# Substitutions in a minibinder against phosphoribosyl-ATP pyrophosphatase

The target was phosphoribosyl-ATP pyrophosphatase, with this sequence: MPDQTARPLDALEATIRERAERPSEKSYTSRLLTGGVDAIGAKVIEEAGELVEAASEPGDAGRSHFVYEAGDLVYHTLVLLRARGVELAEVEAELAKRFGVSGITEKAKRRQAGSEQVEGEVR

The starting minibinder had this sequence: DDDGENSLFRRRLRRLRRLALQQARYYARRGMEAPASDAYGIAGAIKFILRHVDEEEELARYYGRLARRLARVVRRAAQ

Structure prediction before any mutation:
């Protein structure tokens, strides 16, 4: 059985990667990837509009629909990232820079730069 | 021609989905949670069909033919 502790977004990214590596005409994800960044981008814009419309829908039913549309937008964004050769981790690293984690990341980068000084001599 | 029938089928499904969402919102605004949830579910099912219609090509052809026959019947009745 697949690892049930994996984050859903990581599992989704892995599935999208599999569809890119082993395409199928019957797979929606594969057809999106075949369509390229323009086709996928159009779907991202469409789903963003639907998410915004859902944001004003009341009640538990409206909330559930909003969550559904949020998942749809995230899914199509991940497909667009794949089409551009960008990993979810790259996006997370960029966000970390913005929210105060950059100081910690920068410290790790300075420590790694000391180690890379040795690597640069090898090459 | 298959593209024409498939395009018409997709257009009709999109319209049906919009109506389901309108109904869901109508019920939700009135606090009628169960019918709202059902209508959102119908809209979601149609969204799924629209994404996978090529996998159900024979079904799409069947519904396209049926819709055309119905339209002819309606036009004749209006004359």

Every structure here was computed rather than measured, and every effect on binding is a judgment drawn from how a structure prediction model scored the interface.

## Step 1: Arg51Met

Arg51Met, in the binder's second helix, scored below the starting design. The arginine had formed salt bridges with target Glu47 and Asp72, rested against target Tyr28 and made a backbone hydrogen bond to target Arg31. Methionine keeps a long, flexible side chain but has no charge to pair with those acids, which may explain the loss. The variant could not be placed reliably on the target, and the starting design remained the running best.

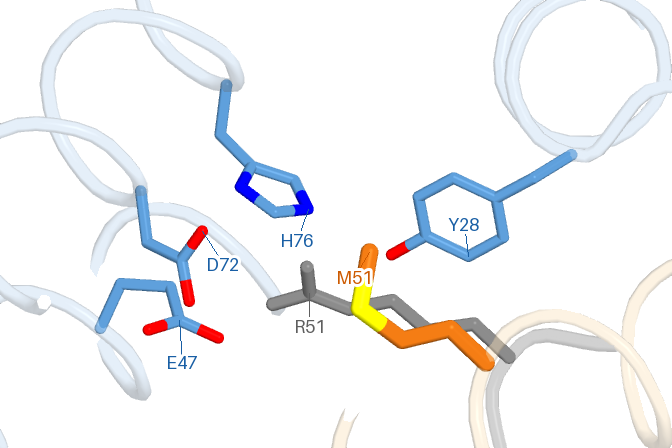
Arg51Met beside target Tyr28, Glu47, Asp72 and His76, with the old side chain in gray, the new one in orange and target residues in blue. Dashes in these pictures mark polar contacts in a single prediction; the description keeps to bonds found in a majority of the models.

## Step 2: Arg51Leu

With Arg51Leu, the design was far inferior by the score. Leucine also gave up the charge that had engaged target Glu47 and Asp72, and it is shorter and more branched than methionine. That shape might suit target Tyr28 less well, but no dependable bound arrangement emerged to check this against. Arginine stayed.

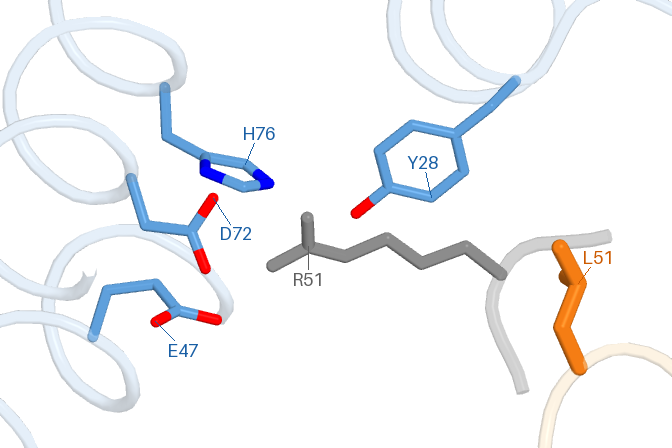
Arg51Leu, overlaid on the earlier design's pose, with target Tyr28, Glu47, Asp72 and His76.

## Step 3: Lys47Leu

Lys47Leu, one turn earlier in the same helix, was computed to be highly unfavorable. The binder's lysine had lain against target Tyr68 and formed salt bridges with target Glu47, Glu50, Glu69 and Asp72. Leucine could in principle cover an aromatic ring, but it would leave that acidic cluster without the lysine's positive charge. The variant's placement was uncertain, and it was discarded.

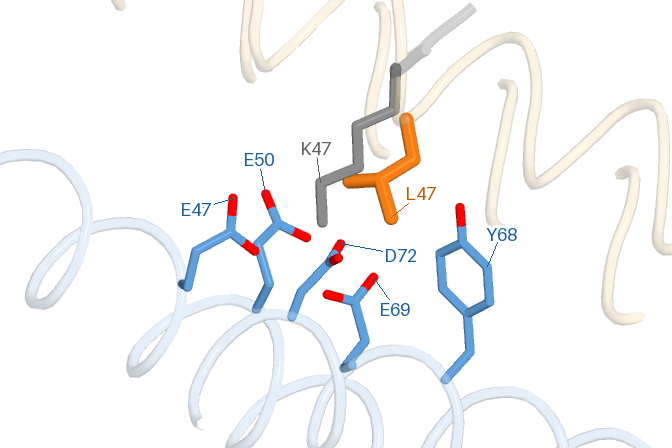
Lys47Leu among target Glu47, Glu50, Tyr68, Glu69 and Asp72.

## Step 4: Tyr40Phe

Tyr40Phe, also in the second helix, scored about level with the running best. The tyrosine had hydrogen-bonded to target Glu57 while nestling against that residue and target Ala61, Gly62 and His65. Phenylalanine lost the hydrogen bond but preserved the packing, suggesting that the hydroxyl added little. With no gain, tyrosine was retained.

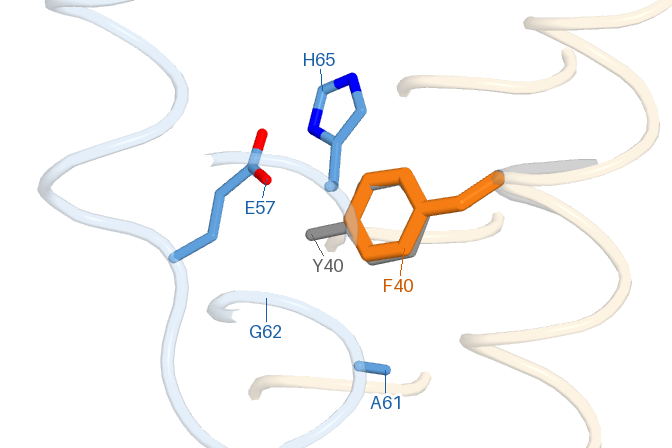
Tyr40Phe with target Glu57, Ala61, Gly62 and His65.

## Step 5: Arg17Lys/Glu33Ala/Glu55Asp

The combination Arg17Lys/Glu33Ala/Glu55Asp was inferior by the score. In the binder's first helix, Arg17 had formed salt bridges with target Glu50 and Glu69. In its second, Glu33 had contacted target Gly59 and Asp60 and hydrogen-bonded to the backbone of target Asp60 and Ala61. Its loop residue Glu55 had leaned on target Lys26.

Each side chain became shorter, and alanine also lost the ability to hydrogen-bond through its side chain. The complex was too uncertain to interpret, so no single substitution could be blamed, and none was carried forward.

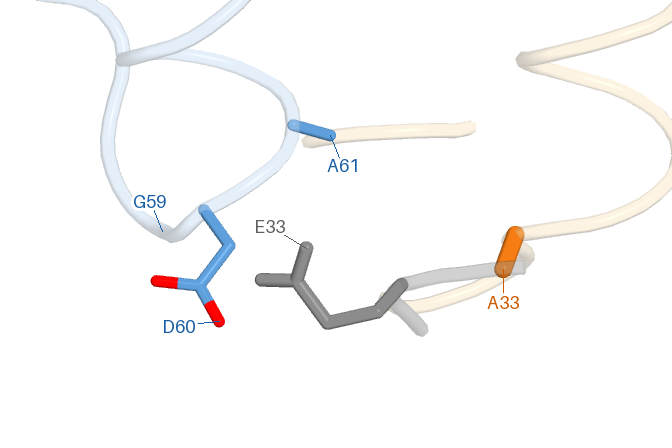
Glu33Ala, superimposed on the earlier design's pose, with target Gly59, Asp60 and Ala61.

## Step 6: Tyr40Arg

Tyr40Arg scored far below the running best and was dropped. A positive charge might seem a natural partner for target Glu57, but the tyrosine had also covered target Ala61, Gly62 and His65. Small residues such as alanine and glycine leave a shallow surface on a helix, which probably suited a flat ring better than a flexible, charged chain. The variant had no well-defined binding position.

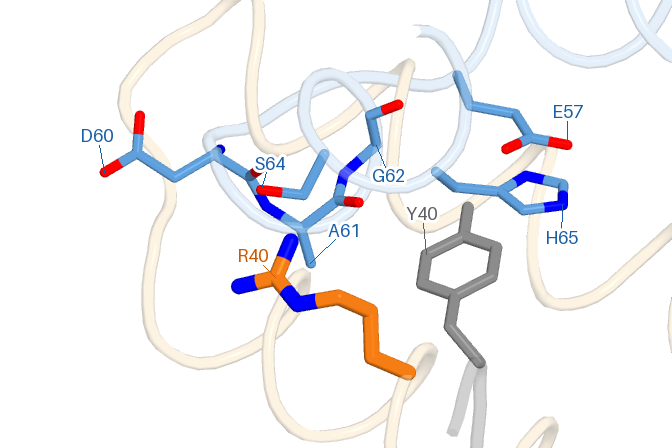
Tyr40Arg, overlaid on the earlier design's pose, with target Glu57, Asp60, Ala61, Gly62, Ser64 and His65.

## Step 7: Gly44Met

Gly44Met was superior by the score and became the running best. Position 44 lay in the binder's second helix between Tyr40 and Lys47, where glycine had only grazed target Tyr68. Methionine reached across and settled against that ring. The likely benefit was that a flexible, nonpolar side chain filled unused space between established contacts.

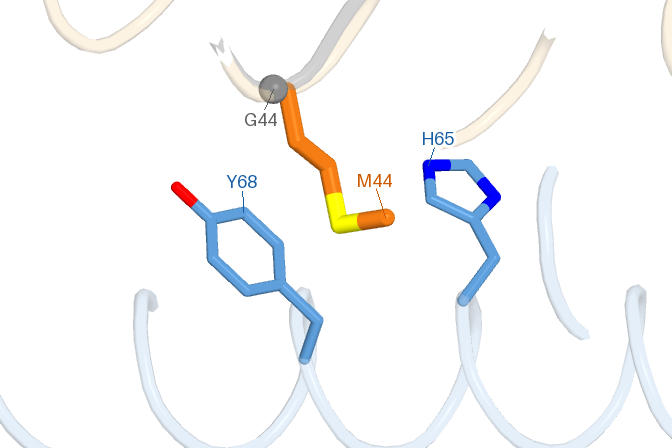
Gly44Met beside target His65 and Tyr68.

## Step 8: Ala36Ile

Added to the design now carrying Met44, Ala36Ile was computed to be strongly unfavorable. The alanine, in the binder's second helix, had made only glancing contact with target Ala61. Isoleucine branches close to the backbone and may have crowded this spot, although the variant's placement was too doubtful to show a clash. A light contact does not always mean room to grow, and alanine stayed.

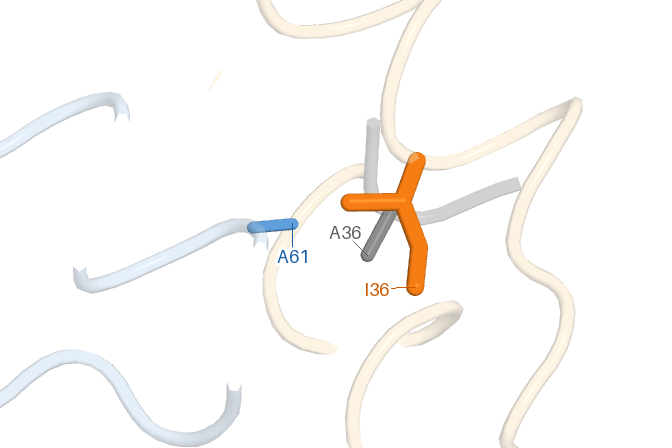
Ala36Ile beside target Ala61.

## Step 9: Glu33Trp

The Glu33Trp variant was far inferior by the score and was set aside. Although the binder's glutamate had sat near the like charge of target Asp60, it had fitted against target Gly59 and Asp60 and hydrogen-bonded to the backbone of target Asp60 and Ala61. Backbone amides at the start of a helix, as here, are good partners for a carboxylate. Bulky tryptophan cannot accept such bonds, a plausible reason why no trustworthy complex emerged.

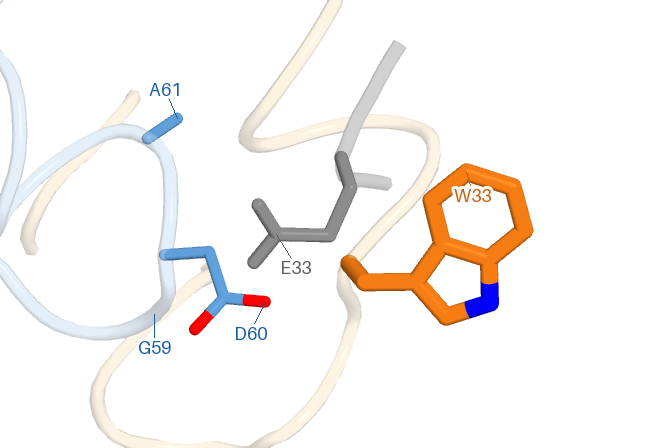
Glu33Trp, superimposed on the earlier design's pose, with target Gly59, Asp60 and Ala61.

## Step 10: Tyr40Gly

Removing a side chain with Tyr40Gly gave a design that scored far below the running best. Glycine offered nothing to replace the ring lying against target Glu57, Ala61, Gly62 and His65, and it may also have loosened the binder's helix. The variant's position on the target was unresolved, and it was not kept.

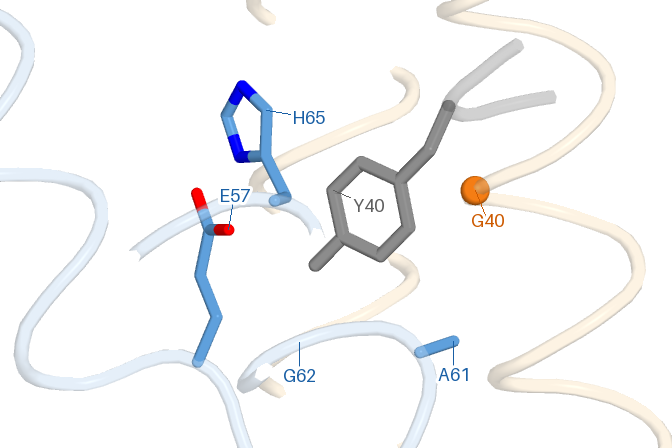
Tyr40Gly, overlaid on the earlier design's pose, with target Glu57, Ala61, Gly62 and His65.

## Step 11: Ser37Arg/Leu66Tyr/Arg72Glu

Ser37Arg/Leu66Tyr/Arg72Glu left the score essentially unchanged. At position 37 in the binder's second helix, arginine merely brushed target Ala61, as serine had. Positions 66 and 72, in its third helix, had no consistent contact with the target before or after. The even result fitted these unchanged contacts, and the set was not adopted.

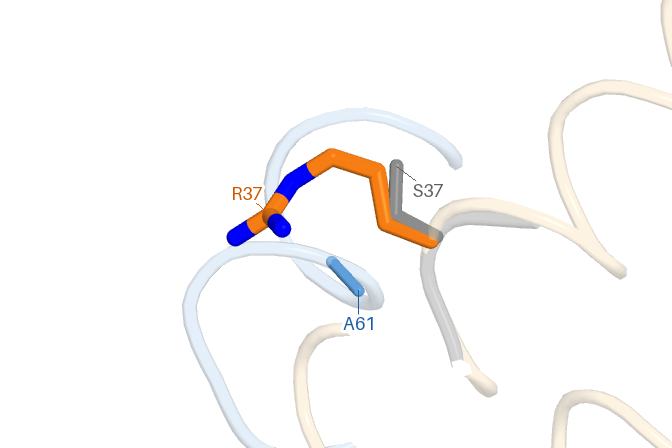
Ser37Arg beside target Ala61.

## Step 12: Tyr40Thr

Tyr40Thr was computed to be very unfavorable, so tyrosine remained. Threonine has a hydroxyl, but it is probably too short to reach target Glu57 as tyrosine had, or to cover target Ala61, Gly62 and His65. The variant could not be positioned with confidence, but the result again pointed to the missing ring.

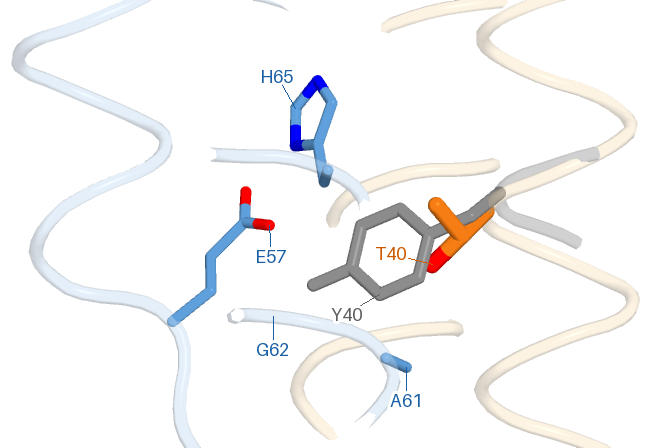
Tyr40Thr with target Glu57, Ala61, Gly62 and His65.

## Step 13: Glu55Asp/Leu66Tyr/Arg72Glu

Glu55Asp/Leu66Tyr/Arg72Glu scored above the running best, and all three substitutions were carried forward alongside Met44. In the binder's loop, the shorter aspartate kept the negative charge and the contact with target Lys26. Binder Tyr66 and Glu72 again made no lasting contact with the target, so the contacts did not explain the gain. Those two had also appeared in the neutral step 11, which hints at a role for Asp55, but Ser37Arg was present there, so the comparison did not isolate it.

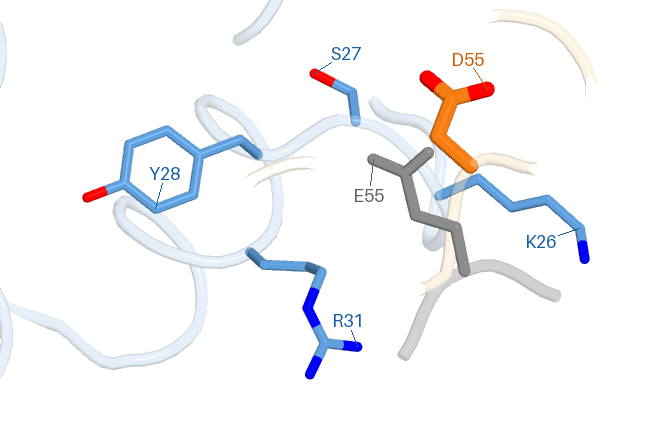
Glu55Asp with target Lys26, Ser27, Tyr28 and Arg31.

## Step 14: Arg51Gly

Against the new running best, Arg51Gly was inferior by the score and was rejected. The salt bridges to target Glu47 and Asp72 disappeared, and only a faint contact with target Tyr28 remained. Elsewhere, binder Leu21 gained packing against target His65, and binder Lys47 against target Asp72. These additions apparently did not make up for the arginine.

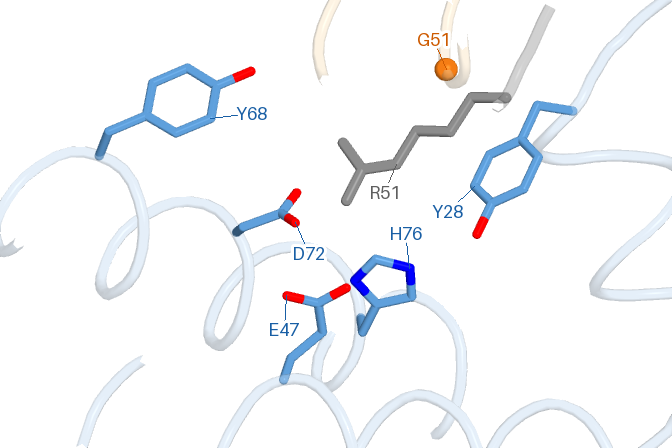
Arg51Gly with target Tyr28, Glu47, Tyr68, Asp72 and His76.

## Step 15: Phe9Gln

Phe9Gln, in the binder's first helix, was computed to be favorable and joined the running best. Neither residue was in sustained contact with the target, so the interface offered no direct explanation. Exchanging a hydrophobic ring for a polar, helix-friendly side chain might have helped the binder's own modelled fold, but that is conjecture.

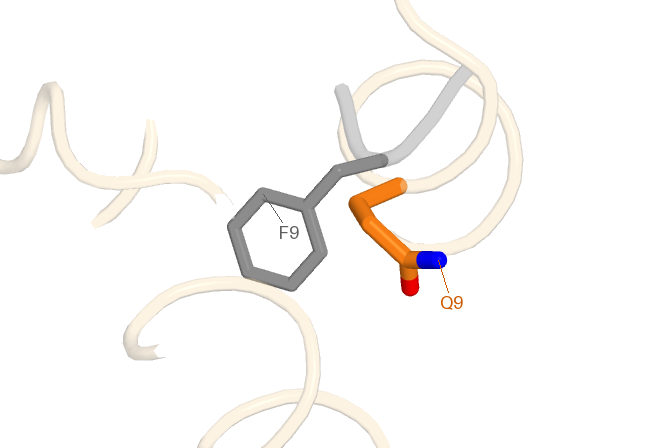
Phe9Gln, with no target residue near enough to be drawn.

## Step 16: Glu33Ser

With Glu33Ser, the design scored below the running best, and glutamate was kept. Serine lost the contacts with target Gly59, Asp60 and Ala61, including the backbone hydrogen bonds. Farther away, the salt bridge between binder Asp54 and target Arg31 also vanished. Serine can accept a hydrogen bond, so the position seemed to need glutamate's reach as well as its polarity.

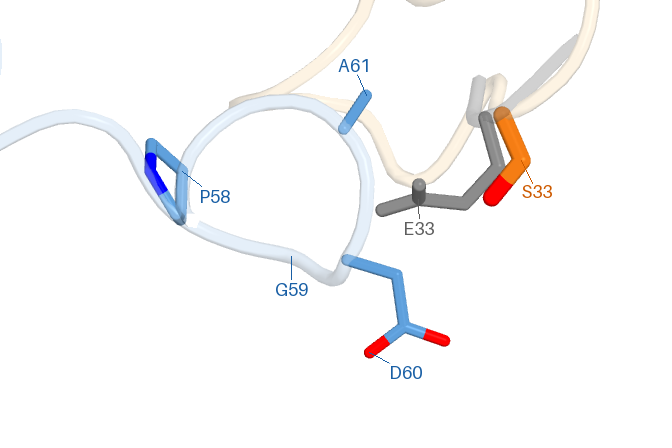
Glu33Ser with target Pro58, Gly59, Asp60 and Ala61.

## Step 17: Tyr40Ser

Tyr40Ser was far inferior by the score and was discarded. Serine only skimmed target Ala61 and His65 and no longer engaged target Glu57 or Gly62. Binder Arg29 also lost its contact with target Pro58, suggesting that the ring had helped to seat the neighboring first helix too.

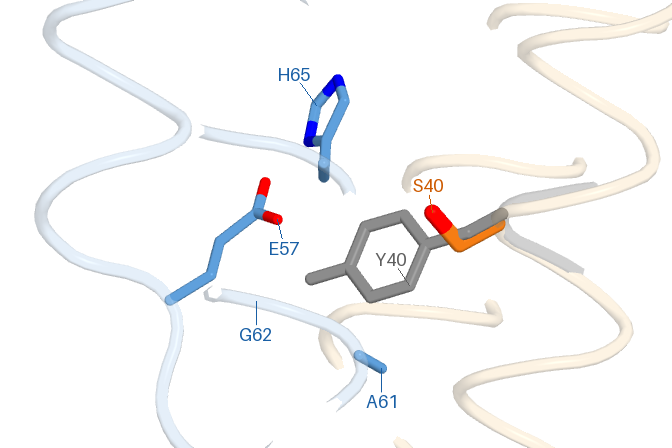
Tyr40Ser with target Glu57, Ala61, Gly62 and His65.

## Step 18: Met44Asp

Met44Asp was computed to be unfavorable, and methionine stayed. In the running best, it had lain against both His65 and Tyr68 of the target. Aspartate still contacted target Tyr68 and made a hydrogen bond to target His65, but it brought a negative charge close to target Glu69. Binder Lys47 also lost its packing against target Tyr68. Repulsion and reduced nonpolar contact probably outweighed the new hydrogen bond.

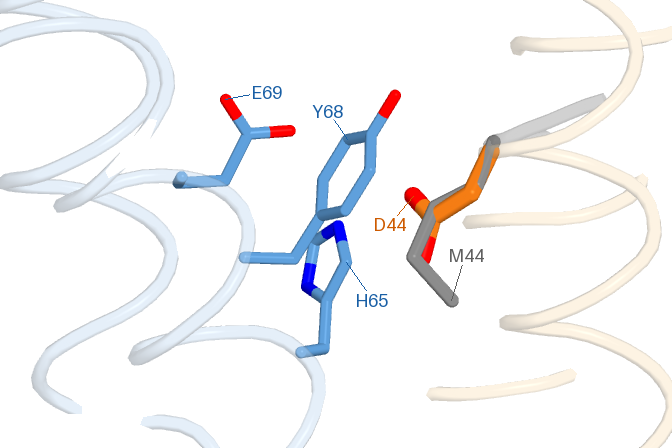
Met44Asp with target His65, Tyr68 and Glu69.

## Step 19: Arg51Met

Arg51Met, now made in the updated design, again scored below the running best and was not kept. This time its contacts could be read: methionine preserved the packing against target Tyr28 and the backbone hydrogen bond to target Arg31, but not the salt bridges to target Glu47 and Asp72. Binder Lys47 also lost its packing against target Tyr68, and binder Asp54 its salt bridge with target Arg31. Arginine's charge therefore seemed worth having, even close to the positive target Lys43.

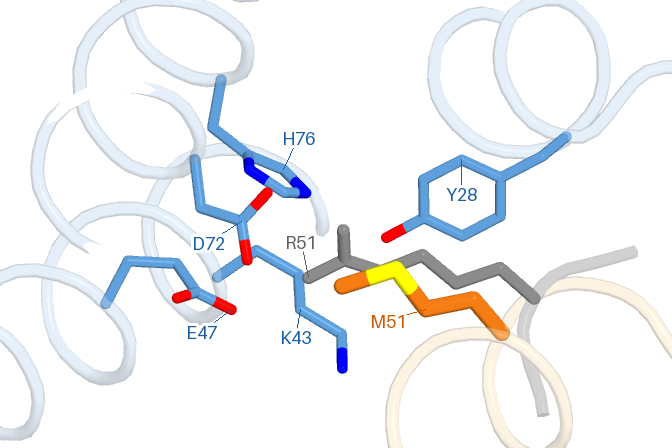
Arg51Met with target Tyr28, Lys43, Glu47, Asp72 and His76.

## The final design

The overall best was the design from step 15, carrying Phe9Gln/Gly44Met/Glu55Asp/Leu66Tyr/Arg72Glu. It scored far above the starting design, and its interface was predicted with confidence.

Its sequence was: DDDGENSLQRRRLRRLRRLALQQARYYARRGMEAPASDAYGIAMAIKFILRHVDDEEELARYYGRYARRLAEVVRRAAQ

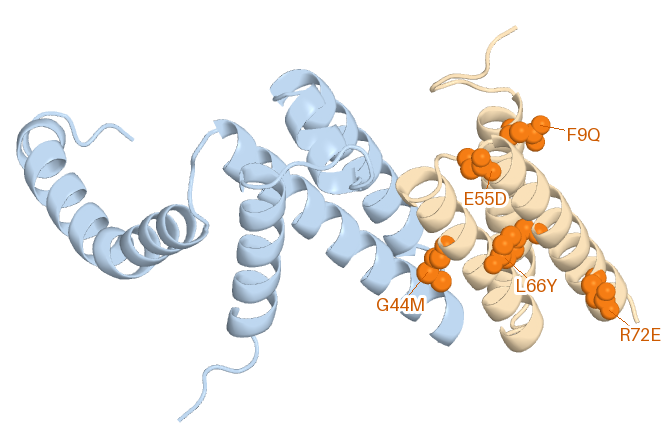
The whole final complex, with the target in pale blue, the binder in pale orange and side chains that differ from the start as orange spheres.

## What this target wants from a binder

The predictions favor a binder whose second helix meets this largely acidic site with both positive charge and close packing. Binder Lys47 and Arg51 supply the charge for the cluster of target Glu47, Glu50, Glu69 and Asp72. Binder position 40 needs an aromatic ring, tyrosine or phenylalanine, over target Ala61, Gly62 and His65. At binder position 44, long, nonpolar methionine is favored against target His65 and Tyr68, and at position 33, glutamate reaches the backbone of target Asp60 and Ala61.

Other modelled contacts surround this core, though none was tested alone. Binder Arg17 pairs with target Glu50 and Glu69, binder Arg25 with target Glu53 and Glu57, and binder Asp54 with target Arg31, while binder Ala28 and Arg29 cover target Pro58. Positions away from the interface can also matter, as Phe9Gln showed.

In the binder, the predictions disfavor uncharged replacements at 47 or 51, loss of the ring at 40, aspartate at 44 beside target Glu69, a bulky isoleucine at 36, and either a short or a large aromatic side chain in place of Glu33.